A tyrosine is the lone aromatic residue in the target site considered here, a mostly helical surface where small and aliphatic side chains lie among charged ones. The target is a SMODS-associated and fused to various effectors domain-containing protein from Pseudomonadaceae, and the binder is a nanobody.

Target sequence: MKTEPVINLTKFKVTPELASFGVHDLSNWKEFQEIRSLLYYPDPPNREQIAQRVERLTAIALREAKKTGSTQVLVSCPPWMLSPLCKELLYLNMQPVVTFTKSNNDKGVTVISLVNAA

Starting nanobody: EVQLVESGGGLVQPGRSLTLSCAASGSTLSTRLVGWYRQAPGKQRELVAAIVEDVEYYADSVKGRFTISRDNAKNSIYLQMNSLRPEDTALYYCARYSKLDFMRLYWGQGTQVTVSS

The two are predicted to dock like this:
């Protein structure tokens, strides 16, 4: 049974739980380290900041897709980035996905599935 | 408003080459996502090639035959199409994100490519 590979475009390393859904970390460690700063806004963003960072994230995702053949991208970003990031990924035939989770009796959350983000 | 003008299409025999051009007119295009799409009659528009920063993408059906490039000085993008096949017949569109309308992808009118013997 094949799980379609999913690029981890989030600031967190892939856990065994996420790996079971086909999520894999970026092969380029420096690009993975960069994601944290691309997702961090200490002040209100302007449109150019959002556009530049969305473009950089999209390039990172596309570079990884070329290496792995992945067509899905796990995203987790501030709300003002979500729509433009999803739109750019979709234009490149990459499907943005997010986790659907449930609380587990105050023991944390369990990932139930990946859901299309757009 | 951004206007995109595609050119370079035509009728060619299988195995031949064409170079498509896409020029922006009317405004500054500080756009970063650029791509070529195509639509054959009765089919959905499909992505053919794209550039994001220094990363190039090609659909499997055109890999090794098509090359996308960008000339920022001329505010233009190109699609070099080699070893053309009848299934490449389509209306070809360039597409760009505009800084002026951050959330909108802009399309040109398209240029027809017909490959037939």

All structures and outcomes described here are computed, not measured. Numbering is sequential along each chain and follows no antibody scheme. Each variant is made from the current lead, initially the starting nanobody, and compared with it.

## Variant 1: position 56

With Glu56→Ile in CDR2, the modelled interface deteriorates. The hydrogen bond to target Lys66 uses the backbone and survives. The losses lie in CDR1, where Arg32 gives up its salt bridge to target Glu48 and Leu33 leaves target Tyr91 and Leu92. The local contact does not explain these shifts.

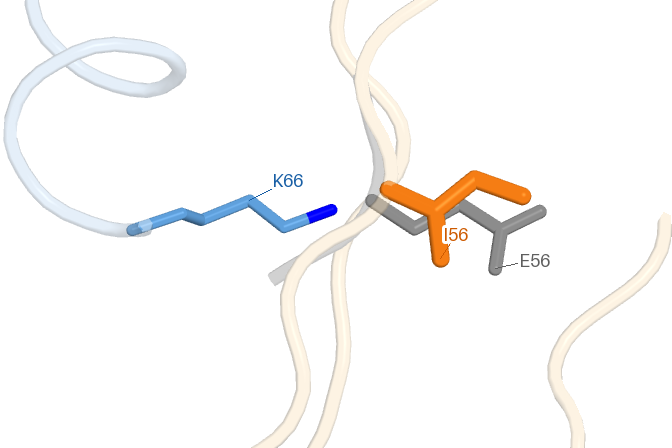
Glu56→Ile beside target Lys66, with the old side chain gray, the new one orange and the target blue. Here and below, any dashes link polar atoms that lie close in one sampled model; a bond that most other predictions lack is treated as absent in the text.

## Variant 2: position 105

Leu105→Phe in CDR3 makes the modelled interface deteriorate. The ring keeps leucine's contact with target Tyr91 and also reaches Lys87. However, binder Tyr97 loses Tyr91, and binder Arg32 loses its salt bridge to target Glu55. The larger side chain may gain contact at other residues' expense.

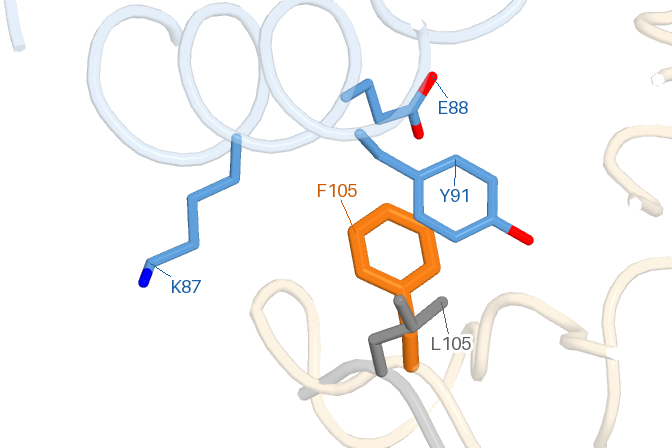
Leu105→Phe with target Lys87, Glu88 and Tyr91.

## Variant 3: positions 33 and 102

Under Leu33→Lys/Phe102→Asp, the modelled interface deteriorates sharply, and no reliable pose emerges. In the lead, CDR1's Leu33 rests against target Glu88, Tyr91 and Leu92, while CDR3's Phe102 covers target Arg47, Ile50, Ala51 and Pro84. Burying charges in place of these hydrophobic groups is probably costly, though their shares cannot be separated.

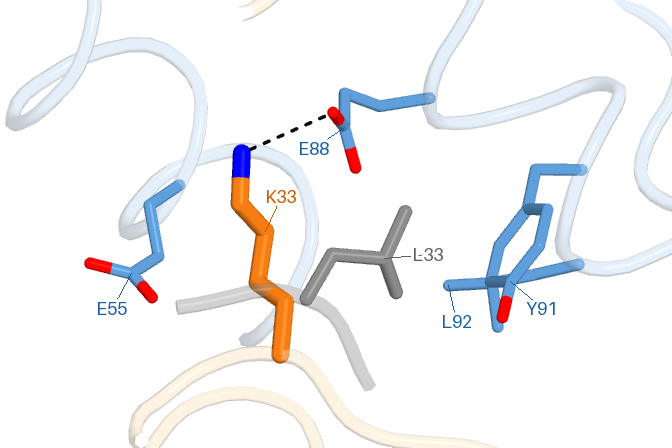
Leu33→Lys with target Glu55, Glu88, Tyr91 and Leu92.

## Variant 4: positions 53 and 97

The modelled interface deteriorates with Glu53→Arg/Tyr97→Phe. In CDR3, phenylalanine preserves the contacts with target Glu88 and Tyr91. In CDR2, arginine loses the salt bridge to target Arg56 and the contact with Ala59. Setting a positive charge against Arg56 is the likelier cause, but neither mutation is tested alone.

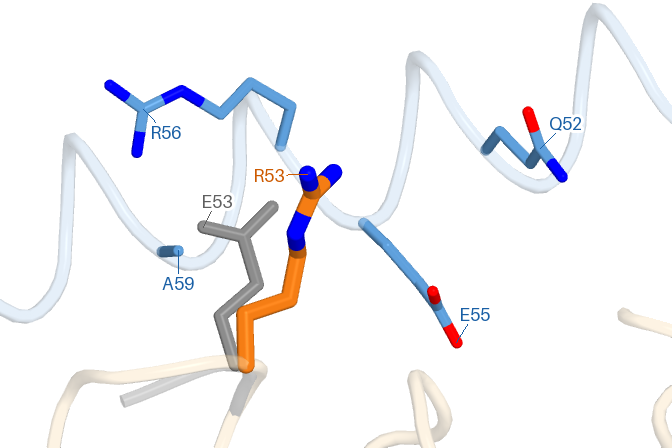
Glu53→Arg with target Glu55, Arg56 and Ala59.

## Variant 5: position 56

Glu56→Asp leaves the modelled interface about level. The shorter acid keeps the backbone hydrogen bond to target Lys66 and adds a salt bridge to it, while binder Tyr97 loses target Tyr91. Gain and loss may cancel, and the starting nanobody remains the lead.

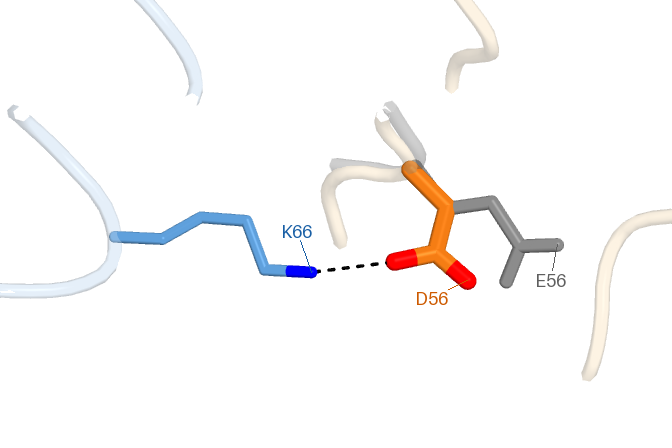
Glu56→Asp beside target Lys66.

## Variant 6: positions 32 and 57

With Arg32→Gly/Tyr57→Lys, the modelled interface improves, and this variant becomes the current lead. In CDR1, glycine trades arginine's salt bridges to target Glu48 and Glu55 for a backbone hydrogen bond to Glu55. In CDR2, lysine retains tyrosine's contact with target Leu62, lies against Leu92 and hydrogen bonds to that residue's backbone.

Lysine plausibly suits this spot because its hydrocarbon stem can cover leucines while its amine reaches a carbonyl. Binder Lys99 also gains contacts with target Ala51 and Val54 and a salt bridge to Glu88. The credit belongs to the mutations as a pair.

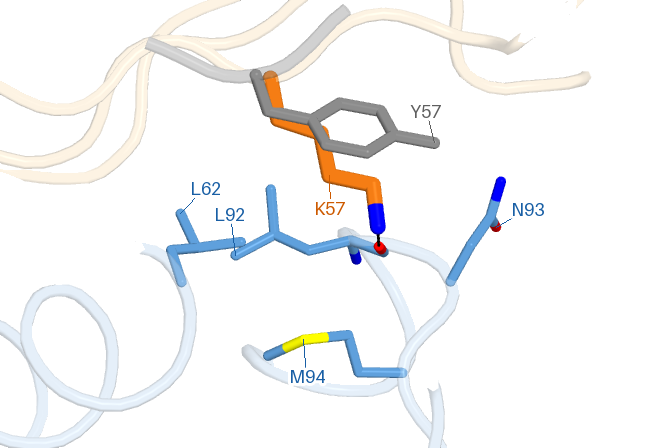
Tyr57→Lys with target Leu62, Leu92, Asn93 and Met94.

## Variant 7: positions 56, 100 and 103

Glu56→Ile/Leu100→His/Met103→Gly improves the modelled interface, and all three mutations carry forward. Glu56 only grazes target Lys66 in the previous lead, whereas Ile56 makes a backbone hydrogen bond to it. In CDR3, His100 keeps the backbone bond to target Arg47 but sheds leucine's packing against Arg47 and Glu48. Gly103 gives up methionine's contact with target Pro84, and binder Lys99 loses target Val54 and Glu88.

These changes are mostly losses and do not explain the gain, although glycine may let the loop settle more comfortably. Ile56 is unfavorable alone in variant 1, so it may either depend on its surroundings or be carried by its companions.

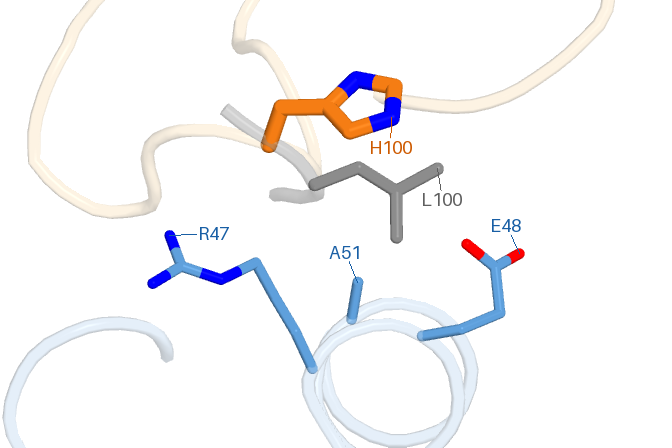
Leu100→His with target Arg47, Glu48 and Ala51.

## Variant 8: position 97

After Tyr97→Thr, the modelled interface improves, giving a new lead. Tyrosine touches target Glu88 and Tyr91, while threonine reaches only Glu88. Binder Leu33 also loses target Glu88, and binder Lys99 loses target Ala51. The benefit belongs to this single mutation, yet the contacts do not account for it. A compact residue may fit more easily at the base of CDR3.

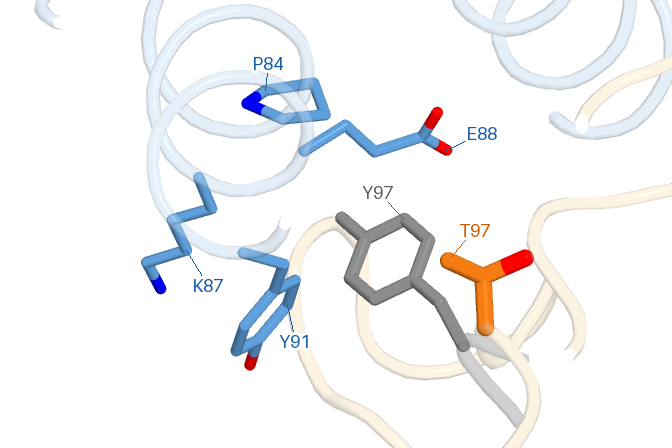
Tyr97→Thr with target Pro84, Lys87, Glu88 and Tyr91.

## Variant 9: position 100

His100→Ser leaves the modelled interface essentially unchanged, so histidine stays. Both residues hydrogen bond to target Arg47 through the backbone, which suggests that side-chain size matters little here.

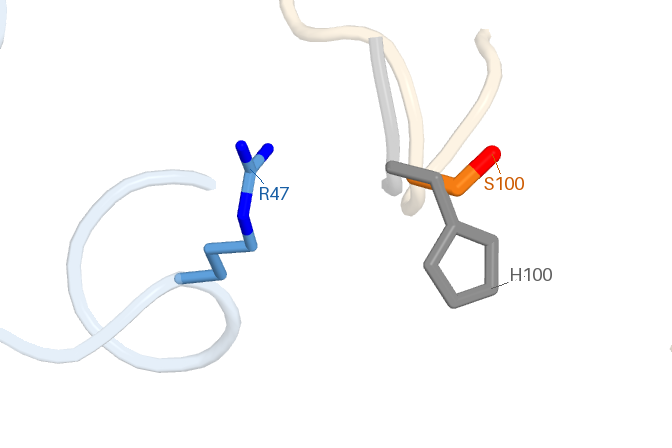
His100→Ser beside target Arg47.

## Variant 10: position 55

With Val55→Asn in CDR2, the modelled interface deteriorates severely, and the nanobody cannot be placed with confidence. Valine nestles against target Leu62 and Arg63. Asparagine is similar in size, but its amide needs hydrogen-bond partners that a leucine and an arginine's stem cannot offer. This single mutation points to an important hydrophobic contact.

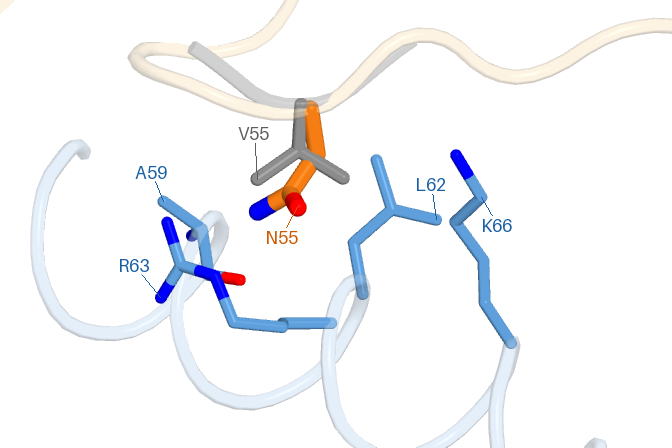
Val55→Asn laid onto the earlier design's pose, with target Ala59, Leu62, Arg63 and Lys66.

## Variant 11: positions 50, 53 and 54

Ala50→Leu/Glu53→Lys/Asp54→Trp causes the modelled interface to deteriorate greatly, leaving the pose uncertain. These CDR2 mutations remove the acids that pair with the target's arginines, Glu53 with Arg56 and Asp54 with Arg63. They also add bulk where Ala50 just brushes target Leu92. Lost charge pairing and crowding could both contribute.

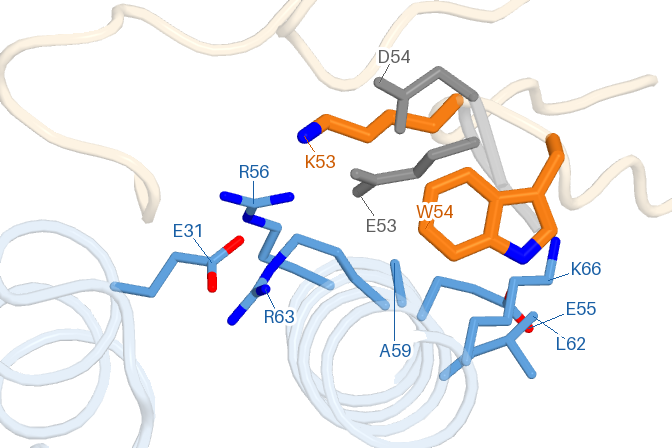
Glu53→Lys/Asp54→Trp with target residues including Glu55, Arg56, Ala59 and Arg63.

## Variant 12: position 57

The modelled interface holds steady with Lys57→His, and the lead keeps lysine. Histidine reproduces the contacts with target Leu62 and Leu92 and the hydrogen bond to Leu92's backbone. Packing combined with a well-placed donor seems to matter more than a full positive charge.

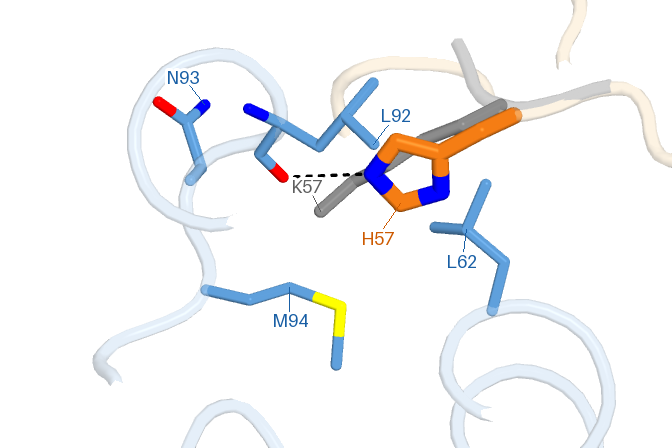
Lys57→His with target Leu62, Leu92, Asn93 and Met94.

## Variant 13: positions 53, 97 and 104

With Glu53→Asp/Thr97→Tyr/Arg104→Met, the modelled interface deteriorates steeply. Asp53 retains the salt bridge to target Arg56, but loses packing against Glu55 and Arg56 while adding a backbone bond to Glu55. Tyr97 regains target Tyr91, which binder residue 104 only skims in either form. Reversing the favorable mutation of variant 8 probably contributes, but the contacts do not explain so large a drop.

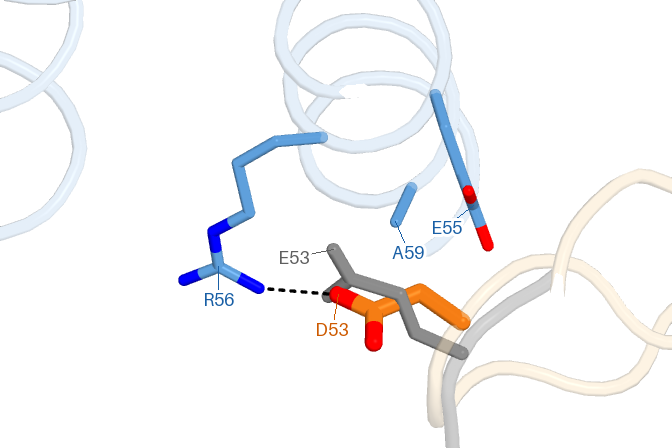
Glu53→Asp with target Glu55, Arg56 and Ala59.

## Variant 14: positions 32 and 105

Gly32→His/Leu105→Phe makes the modelled interface deteriorate. His32 loses glycine's backbone hydrogen bond to target Glu55. Phe105 stays against target Tyr91, and binder Tyr37 and Trp107 join it there, but binder Gly103 loses its backbone bond to that tyrosine. The added aromatic packing may not repay the lost hydrogen bonds. Phe105 is also unfavorable alone in variant 2.

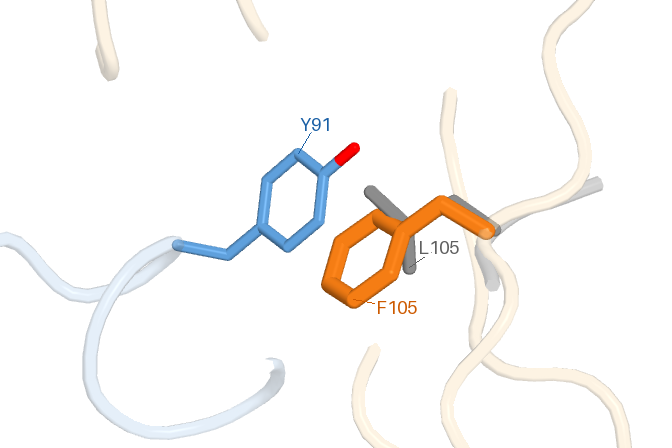
Leu105→Phe beside target Tyr91.

## Variant 15: position 100

His100→Glu makes little difference to the modelled interface and is not kept. The backbone bond to target Arg47 persists, and no salt bridge forms. An acid placed near an arginine does not necessarily pair with it.

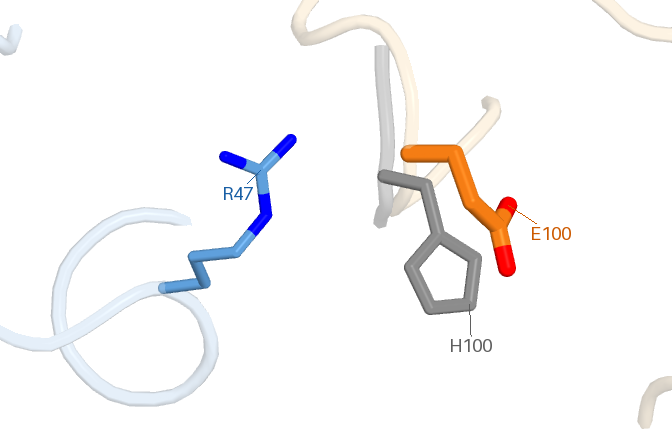
His100→Glu beside target Arg47.

## Variant 16: position 103

With Gly103→Phe, the modelled interface stays comparable, and the lead is unchanged. The ring reaches target Ala51, Pro84 and Glu88 while the backbone bond to Tyr91 holds. Neighboring binder Phe102, however, loses target Arg47 and Ile50, so the loop appears to exchange one set of contacts for another.

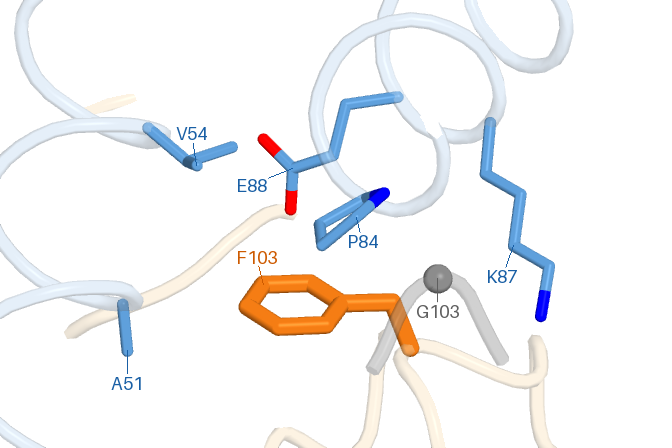
Gly103→Phe with target Ala51, Val54, Pro84, Lys87 and Glu88.

## Variant 17: position 103

Under Gly103→Ile, the modelled interface neither improves nor deteriorates appreciably, so glycine remains. Isoleucine also keeps the backbone bond and adds target Ala51, Pro84 and Glu88, while binder Phe102 loses target Ile50 and Pro84. The adjacent side chains may be competing for the same space.

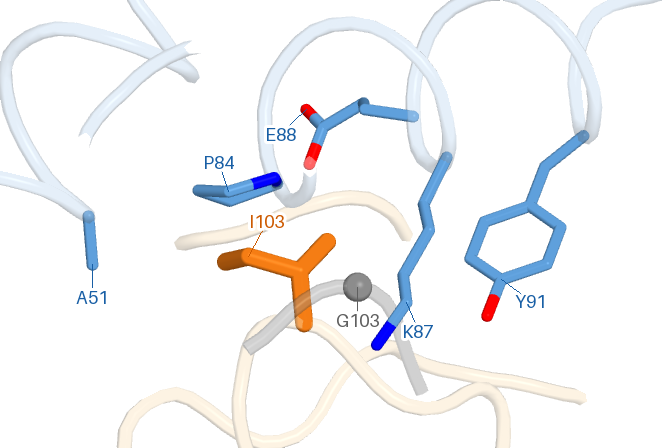
Gly103→Ile with target Ala51, Pro84, Glu88 and Tyr91.

## Variant 18: positions 53 and 102

Glu53→Trp/Phe102→Glu makes the modelled interface deteriorate heavily, with no dependable pose. Tryptophan cannot replace the salt bridge to target Arg56, and glutamate puts a charge where phenylalanine meets target Arg47, Ile50 and Pro84. As in variant 3, an acid at 102 accompanies a large loss, but a second mutation again prevents assigning blame.

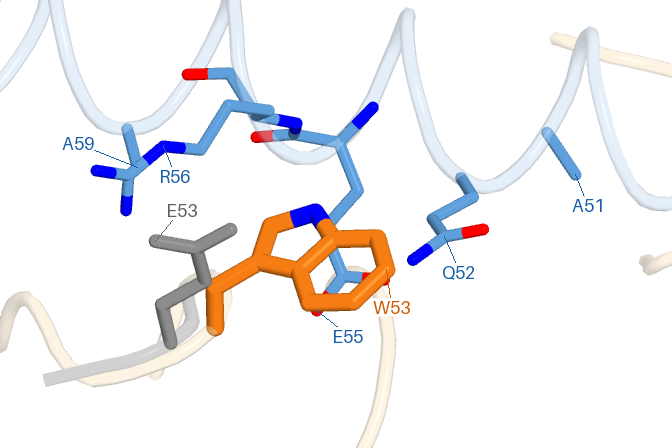
Glu53→Trp laid onto the earlier design's pose, with target Gln52, Glu55, Arg56 and Ala59.

## Variant 19: positions 52, 102 and 103

Val52→Ile/Phe102→Tyr/Gly103→Val leaves the modelled interface much as it is, and the lead stands. In CDR2, Ile52 keeps target Glu55, Thr58 and Ala59 and adds Glu88. Tyr102 hydrogen bonds to target Arg47 but leaves Ile50 and Pro84, while Val103 picks up target Ala51 and Pro84. Together these mutations seem tolerated because they preserve a largely hydrophobic face.

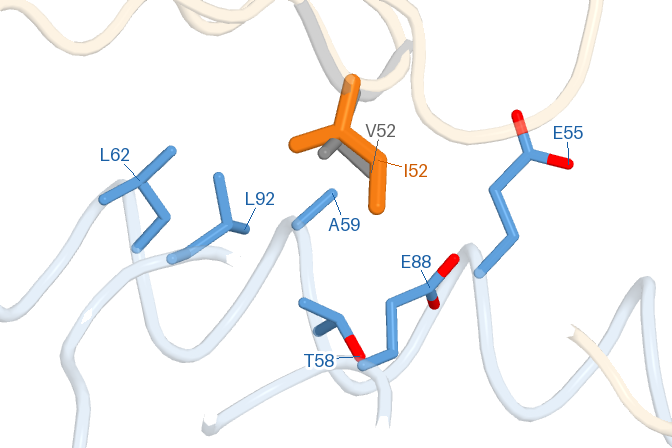
Val52→Ile with target Glu55, Thr58, Ala59 and Glu88.

## The best design and what the target favors

The best design is variant 8, which carries Arg32→Gly/Glu56→Ile/Tyr57→Lys/Tyr97→Thr/Leu100→His/Met103→Gly. Its modelled interface improves greatly on the start and is predicted with confidence.

Final nanobody: EVQLVESGGGLVQPGRSLTLSCAASGSTLSTGLVGWYRQAPGKQRELVAAIVEDVIKYADSVKGRFTISRDNAKNSIYLQMNSLRPEDTALYYCARTSKHDFGRLYWGQGTQVTVSS

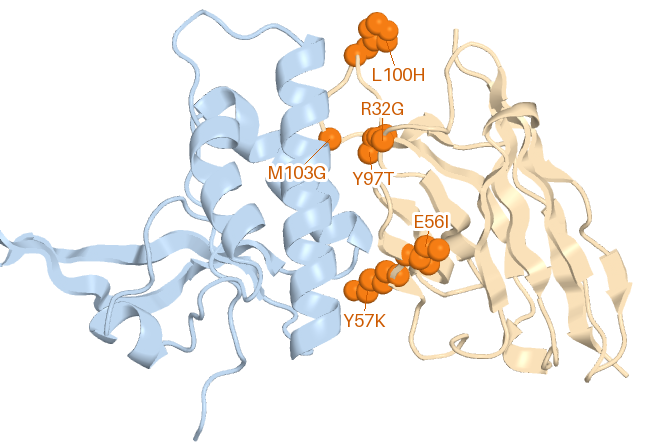
The final complex, with the target pale blue, the binder pale orange and the side chains that differ from the start as orange spheres.

The predictions favor a CDR2 that combines hydrophobic packing with charge pairing. It presents compact aliphatic residues at 52 and 55 to target Thr58, Ala59 and Leu62, and acids at 53 and 54 to target Arg56 and Arg63. Lysine or histidine at 57 both covers target Leu92 and bonds to its backbone. Around target Tyr91 and Leu92, the favored binder keeps Leu33, Tyr37, Leu47 and Leu105, with threonine preferred to tyrosine at 97. An aromatic residue at 102 lies against target Arg47.

Binder positions 32, 56, 100 and 103 work through backbone hydrogen bonds, and 100 and 103 accept varied side chains without predicted gain. The predictions argue most directly against a polar residue such as asparagine at 55 and against phenylalanine at 105. On the less certain evidence of combined mutations, they also disfavor charges at 33 and 102 and removal of the acids at 53 and 54.